# Fitting a minibinder to cellulose synthase

How does a helical binder grip a surface where hydrophobic side chains lie among charged groups and glycine-containing loops? This site on cellulose synthase poses that problem for a 79-residue minibinder. Every structure and every effect on binding described here is computed, not measured.

The target sequence, possibly one domain of the protein: MTSFDPSTLFRARGCSRQWLGFVRALAEEFAAELPEHELATLMARIGRRFAHRHPIGECVALGEVETAANRIWGEVEWGQCRMEEQAGSVEITHAAPPLAVALTGMDWSDGFLAGVYEGWFQQLGMLAGLAVNAERPPAPDLRRLRLARAV

The starting binder: RRRRRRRRRRRFFIALNIKFLEEDPDVDPEVVEFLKELLEEERDEDDELFRSIFELILDGGDNATLEEVRALVERVRRR

Structure prediction before any mutation:
């Protein structure tokens, strides 16, 4: 296939030149000093802090959660998400996050998105025994996360 | 209208939590069925009741029995 890849387009527009070099240097310094599981935990804490500063609001259905999340993502230019209820879980797909461009190859950085969604679901009444975890990305500019029972 | 929307919000998140419990093999299916019946009763302000039930089921890895859940419901609903 030789056609233009839409994920490449999103990647090209995903992070401001003004910040990109700084963000990468910061992330590289963290990666040099901490093991990956600690980095993922740190990113999740940062994500929960982001969710606190950008509260999701009142939602009465998963579609409303998706809409509210996408309003916030649109305001900060962080892509968009889709949420799908499955048996025993909620699957979250996040398209075109600047994180995918800025921190390519740093899988632990997906912990940020996991933390944001977890923080929002906690605001909505999620049980303490549930968690949002990042899964293997389905594509370079896509991220997959899952709300489910913590094992 | 505000009460109706608030009731729908409570029902949605409680139902979602019950679905997560239904997929857990350590949770007694009779408890899950009882919770579904309890939710269908649509009593106002049962949020504290459901939160207490969910905490009982998830606490310490113990499997709550139907008898224990029924006893909790009776205790909380006694006014």
């Amino acid at each position: 296939m030789t056609s233009f890849d839409p994920s490449t387009l999103f990647r090209a527009r995903g992070c401001s030149r003004q910040w990109l070099g700084f963000v990468r240097a910061l992330a590289e310094e963290f990666a040099a000093e901490l093991p990956e599981h600690e980095l993922a935990t740190l990113m999740a804490r940062i994500g929960r802090r982001f969710a606190h500063r950008h509260p999701i609001g009142e939602c009465v259905a998963l579609g409303e959660v998706e809409t509210a999340a996408n309003r916030i993502w649109g305001e900060v230019e962080w892509g968009q998400c889709r949420m799908e209820e499955q048996a025993g879980s909620v699957e979250i797909t996040h398209a075109a996050p600047p994180l995918a461009v800025a921190l390519t190859g740093m899988d632990w950085s997906d912990g940020f998105l996991a933390g944001v969604y977890e923080g929002w679901f906690q605001q909505l009444g999620m049980l303490a025994g549930l968690a949002v975890n990042a899964e293997r990305p389905p594509a370079p500019d896509l991220r997959r996360l899952r709300l489910a029972r913590a094992v | 209208r505000r009460r109706r929307r608030r009731r729908r919000r409570r029902r949605f998140f409680i139902a979602l939590n019950i679905k997560f419990l239904e997929e857990d093999p350590d949770v007694d299916p009779e408890v899950v069925e009882f919770l579904k019946e309890l939710l269908e009763e649509e009593r106002d302000e049962d949020d504290e009741l459901f939160r207490s039930i969910f905490e009982l089921i998830l606490d310490g890895g113990d499997n709550a029995t139907l008898e224990e859940v029924r006893a909790l419901v009776e205790r909380v609903r006694r006014r």

Each step edits the parent sequence, meaning the best binder so far. Edited residues always belong to the binder.

## Helix 1 and its hydrophobic face

The Phe13Met variant's predicted affinity rises above that of the parent sequence. Phe13 rests on the target's Leu124, whereas methionine also reaches Phe121, Gly125 and Met126, perhaps because a flexible chain follows this surface better than a rigid ring. The binder's Phe12 and Phe20 also pick up target Val65 and Arg149, respectively. The edit is kept.

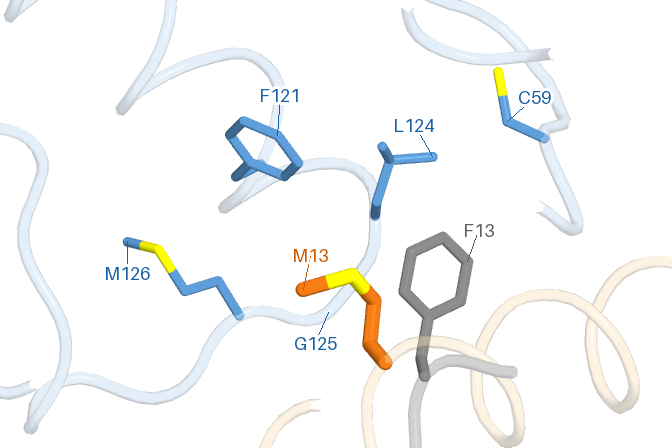
Phe13Met, with the old side chain in gray, the new one in orange, and target residues including Phe121, Leu124, Gly125 and Met126 in blue. Here and below, any dashes link polar atoms that lie close in one sampled model; the discussion ignores those that don't recur across predictions.

Met13Ile is predicted to leave the binder about as potent as the parent sequence. Isoleucine holds target Leu124 and Gly125 but lets go of Phe121 and Met126. Among other shifts, the binder's Leu16 and Phe20 take up Met126, which may compensate. Met13 stays.

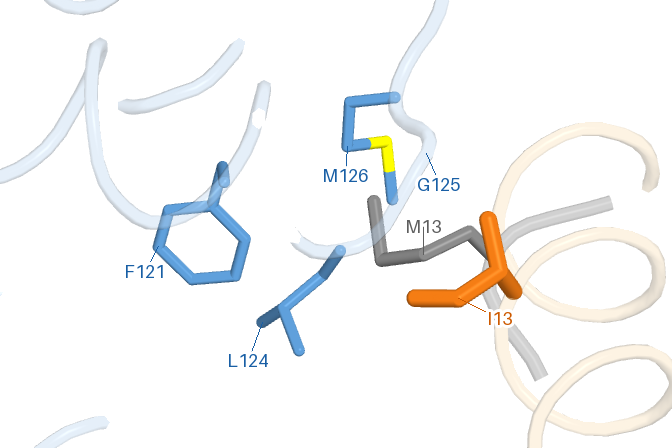
Met13Ile beside target Phe121, Leu124, Gly125 and Met126.

Summary for Arg5Glu + Phe20Lys: a large predicted setback. In the parent sequence, Arg5 touches target Glu58, and Phe20 lies against target Gly88, Ser89, Leu130, Leu147 and Arg149. The variant cannot be placed reliably. An acid near Glu58 or a positive charge in the ring's place could each be responsible, and both edits are dropped.

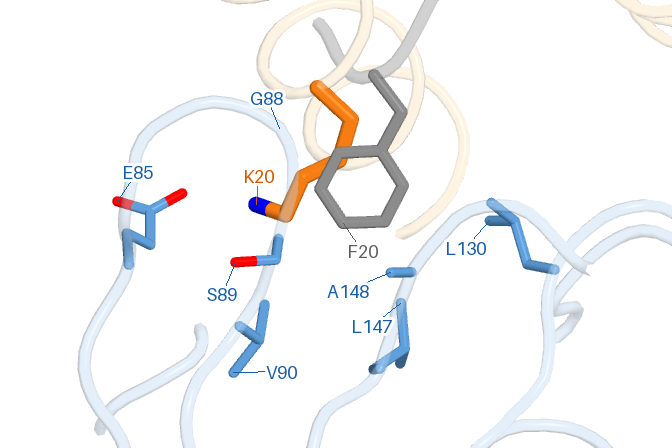
The Phe20Lys site, with target Gly88, Ser89, Leu130 and Leu147.

The Arg9Met variant's computed affinity stays level with that of the parent sequence. Methionine keeps arginine's contact with target Leu124 and adds Glu58 and Cys59, but the wider contact brings no evident benefit. Arg9 stays.

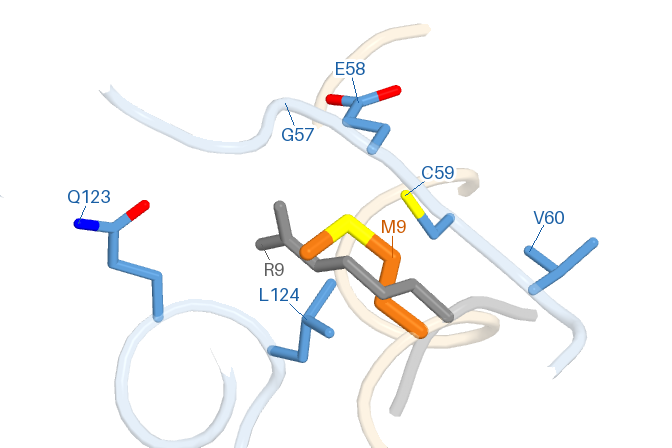
Arg9Met near target Glu58, Cys59 and Leu124.

## Around the target's Gly129, Arg149 and Gly88

Leu58His is predicted to make the binder more potent than the parent sequence. On helix 3, leucine meets only target Gly129, while histidine covers Ala128 too. A flat, polar ring may suit these small loop residues, which leave backbone accessible. The binder's Arg5 loses touch with target Glu58, but the edit is carried forward.

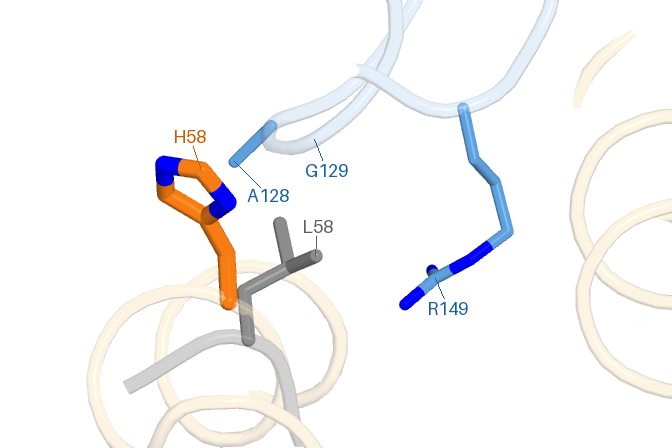
Leu58His with target Ala128, Gly129 and Arg149.

Summary for Leu21Ala: a predicted improvement. Leu21, on helix 1, leans on target Arg149, which alanine only grazes. Meanwhile the binder's Asn17 gains target Leu127, and its Leu16 loses target Glu85 and Val90. Removing bulk may let the helix settle differently, though the contacts give no clear explanation. Ala21 joins the parent sequence.

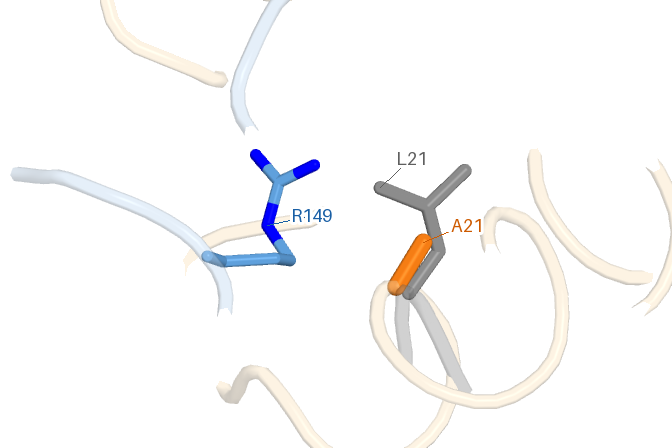
Leu21Ala opposite target Arg149.

The Glu23Asp variant's modelled affinity sinks below that of the parent sequence. Both acids lie against target Ala87 and Gly88 from helix 1, and the shorter aspartate even adds a hydrogen bond to the Gly88 backbone. The contacts do not account for the loss. Glu23 stays.

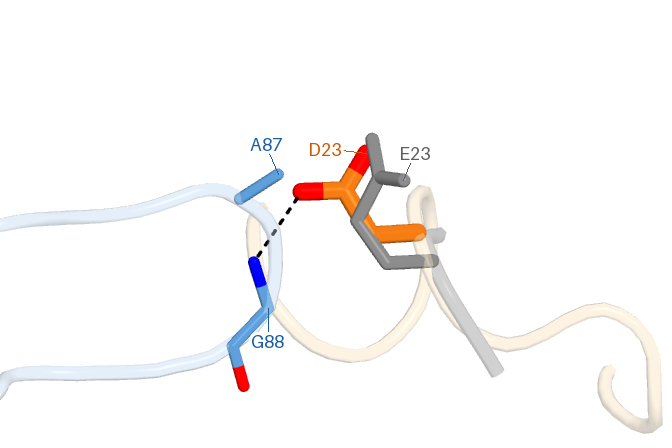
Glu23Asp beside target Ala87 and Gly88.

## The target's Leu127 and Leu130

Ile14Ala + Phe54His is expected to render the binder far less potent than the parent sequence. Before the edits, Ile14 on helix 1 brushes target Leu127 and Phe54 on helix 3 presses against it. Afterwards, no dependable binding arrangement emerges. Reduced hydrophobic cover for that leucine is a plausible cause, as is looser packing within the binder. The two effects cannot be separated, and neither edit is kept.

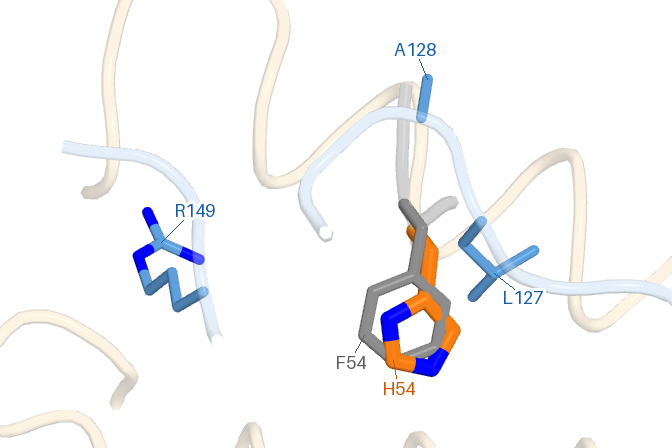
The Phe54His site, with target Leu127, Ala128 and Arg149.

Summary for Met13Ile + Phe20Val: a large setback in predicted binding. Isoleucine again gives up target Phe121 and Met126. Valine retains target Gly88, Leu130, Ala148 and Arg149 but loses Ser89 and Leu147. Since Met13Ile alone is neutral in an earlier parent sequence, suspicion falls on valine, which seems too small to fill the ring's space. The pair is discarded.

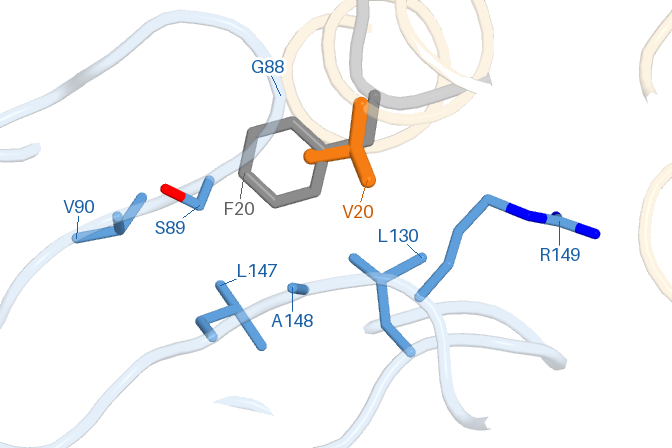
Phe20Val among target Gly88, Ser89, Leu130, Leu147 and Arg149.

## Charged residues and loop contacts

The Arg9Gln + Asp62Asn variant's predicted affinity climbs above that of the parent sequence. Arg9, now lying on target Glu58 and Val60, gives way to a glutamine that touches Cys59 and Leu124 and hydrogen-bonds to the Cys59 backbone. In a binder loop, Asn62 replaces a salt bridge to target Arg149 with a hydrogen bond.

Elsewhere, the binder's Arg5 gains target Val60 and a salt bridge to Glu64, and its Leu16 regains target Val90. The backbone bond may supply what methionine at position 9 could not, but neither edit is tested alone. Both are kept.

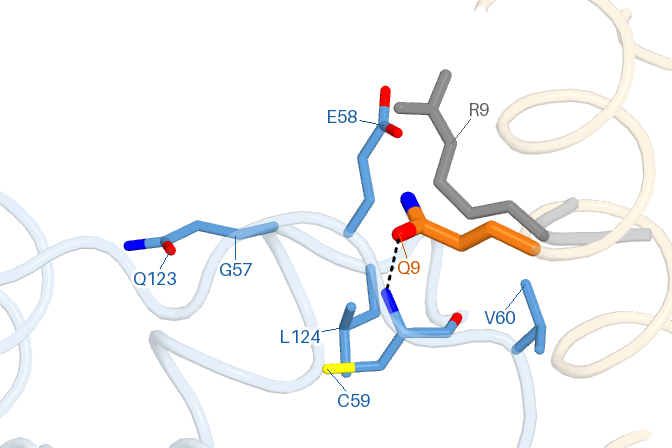
Arg9Gln near target Glu58, Cys59, Val60 and Leu124.

Arg2Asn leaves the binder's expected potency about equal to that of the parent sequence. At the start of helix 1, either side chain only skims target Glu58, so little seems to be at stake. Arg2 stays.

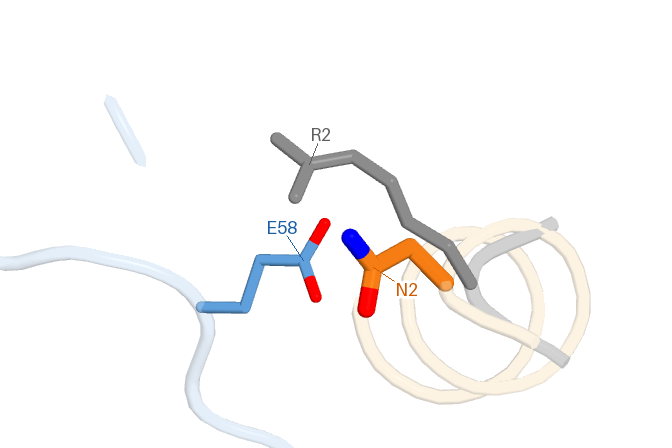
Arg2Asn with target Glu58.

Summary for Lys19Glu + Phe54Gln: a large computed setback. Lys19 on helix 1 forms a salt bridge with target Glu85, and glutamate puts like charges together instead. Gln54 still meets target Leu127, but with a smaller, polar surface. Among other shifts, the binder's Met13 loses target Phe121, and its Asn17 loses target Leu130. Repulsion and poorer hydrophobic packing could both contribute, and neither edit is adopted.

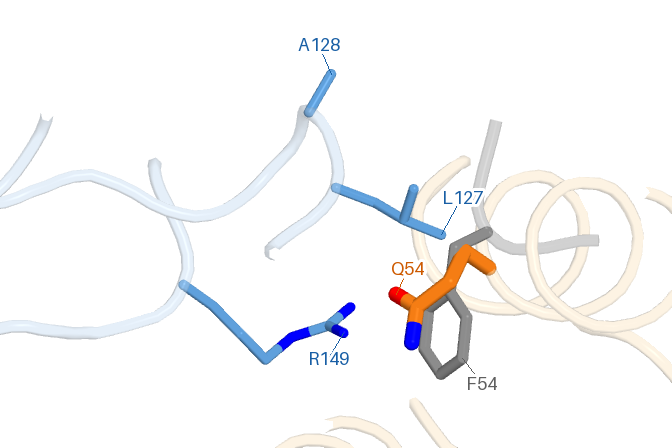
Phe54Gln beside target Leu127, Ala128 and Arg149.

The Glu23Ala variant's predicted affinity holds level with that of the parent sequence. Alanine nearly withdraws from target Ala87 and Gly88, suggesting that glutamate's contact there contributes little. The edit is not carried forward.

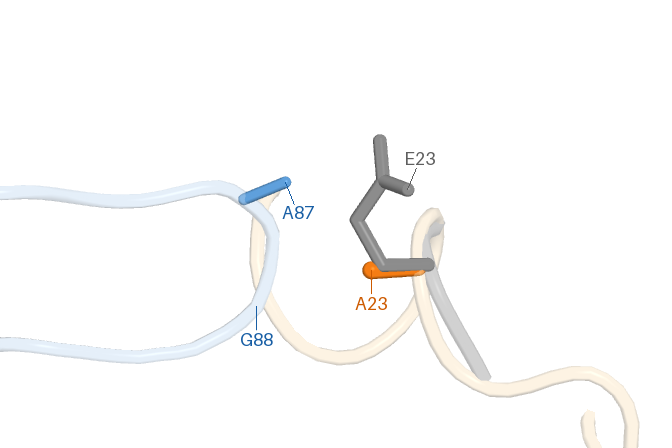
Glu23Ala with target Ala87 and Gly88.

Arg8Glu yields a binder modelled to be about as potent as the parent sequence. Both side chains rest on target Val60 from helix 1, probably through their hydrocarbon segments, which would explain why reversing the charge matters little. Arg8 stays.

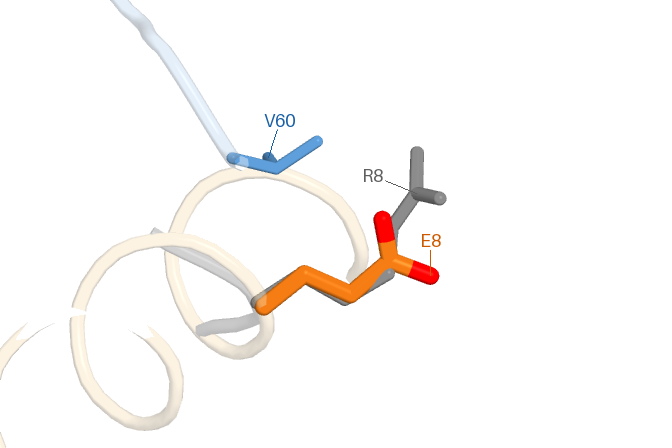
Arg8Glu next to target Val60.

## Helix 3 and the target's Gly125–Leu127 stretch

Summary for Phe54Lys: a large predicted setback. The parent sequence sets this ring against target Leu127, while the lysine variant has no trustworthy placement. This single edit shows that the position is sensitive, and suggests that losing the ring also hurts the paired histidine and glutamine variants. Phe54 stays.

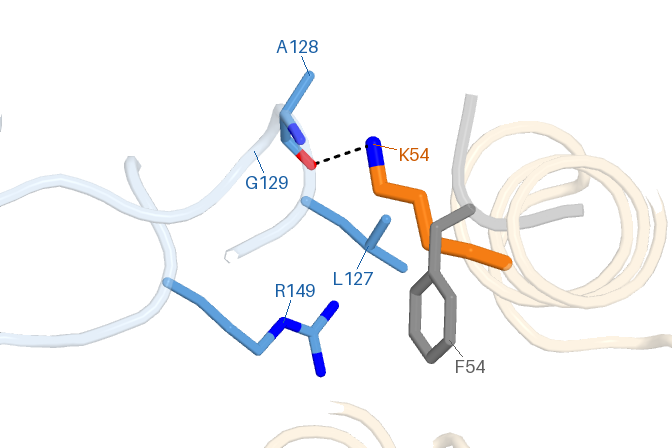
The Phe54Lys site, with target Leu127, Ala128, Gly129 and Arg149.

The Asn17Ala + Asp47Tyr variant's computed affinity rises above that of the parent sequence. On helix 1, alanine keeps asparagine's contact with target Leu127 but not Leu130. On helix 3, Asp47 has no consistent target partner, whereas tyrosine lies against Gly125 and Leu127 and hydrogen-bonds to the Gly125 backbone.

The binder's Ile14 also closes on target Leu127, and its Gln9 bonds to the backbone of target Leu124, while its Arg6 loses a salt bridge to target Glu58. Fuller enclosure of Leu127 and the added backbone bonds plausibly explain the gain, though the credit belongs to the pair. Both edits are kept.

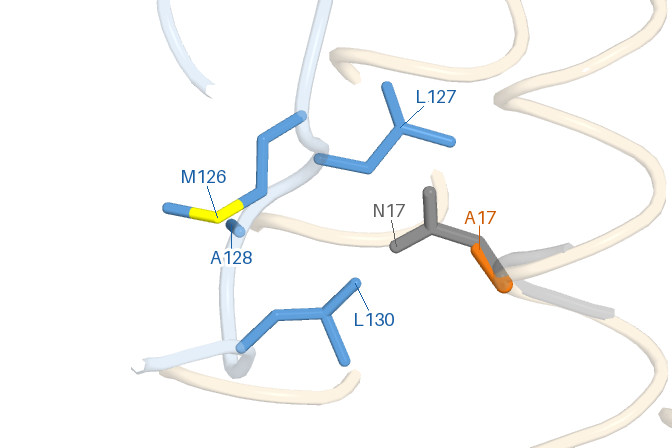
Asn17Ala among target Met126, Leu127, Ala128 and Leu130.

## The whole interface

The best design carries Arg9Gln + Phe13Met + Asn17Ala + Leu21Ala + Asp47Tyr + Leu58His + Asp62Asn. It is predicted to bind far better than the starting binder, and its interface is modelled with confidence.

Its sequence: RRRRRRRRQRRFMIALAIKFAEEDPDVDPEVVEFLKELLEEERDEDYELFRSIFELIHDGGNNATLEEVRALVERVRRR

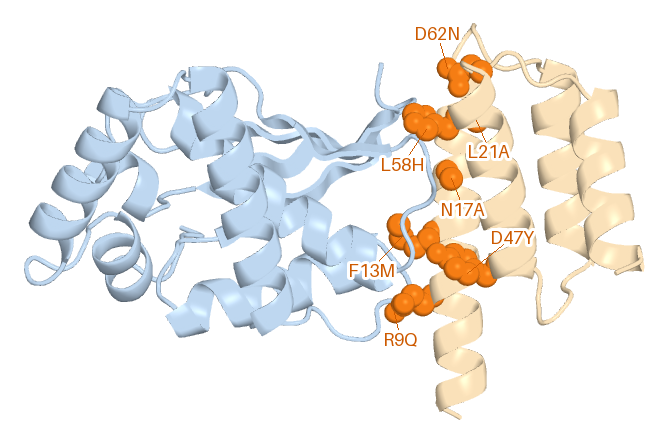
The final complex, with the target in pale blue, the binder in pale orange, and side chains that differ from the start as orange spheres.

The predictions favor a binder with two large hydrophobic anchors: Phe20 against target Leu130 and Leu147, and Phe54 against target Leu127. At binder position 13, beside target Leu124, methionine or isoleucine is preferred to phenylalanine. Position 21 does better with alanine than with leucine.

Around the anchors, they favor side chains that combine packing with polar character, such as His58 over target Ala128 and Gly129. Gln9 and Tyr47 both bond to target backbone, although their benefits are seen only alongside Asn62 and Ala17, respectively. The design also retains salt bridges from binder Arg5, Lys19 and Asp24 to target Glu64, Glu85 and Arg149, respectively, none of them tested alone.

Binder positions 2 and 8 tolerate the edits tried, and position 23 accepts alanine but does worse with aspartate. The predictions argue against a polar or charged residue at position 54 and, on the evidence of paired edits, against a small or charged one at position 20 or acids facing the target's glutamates.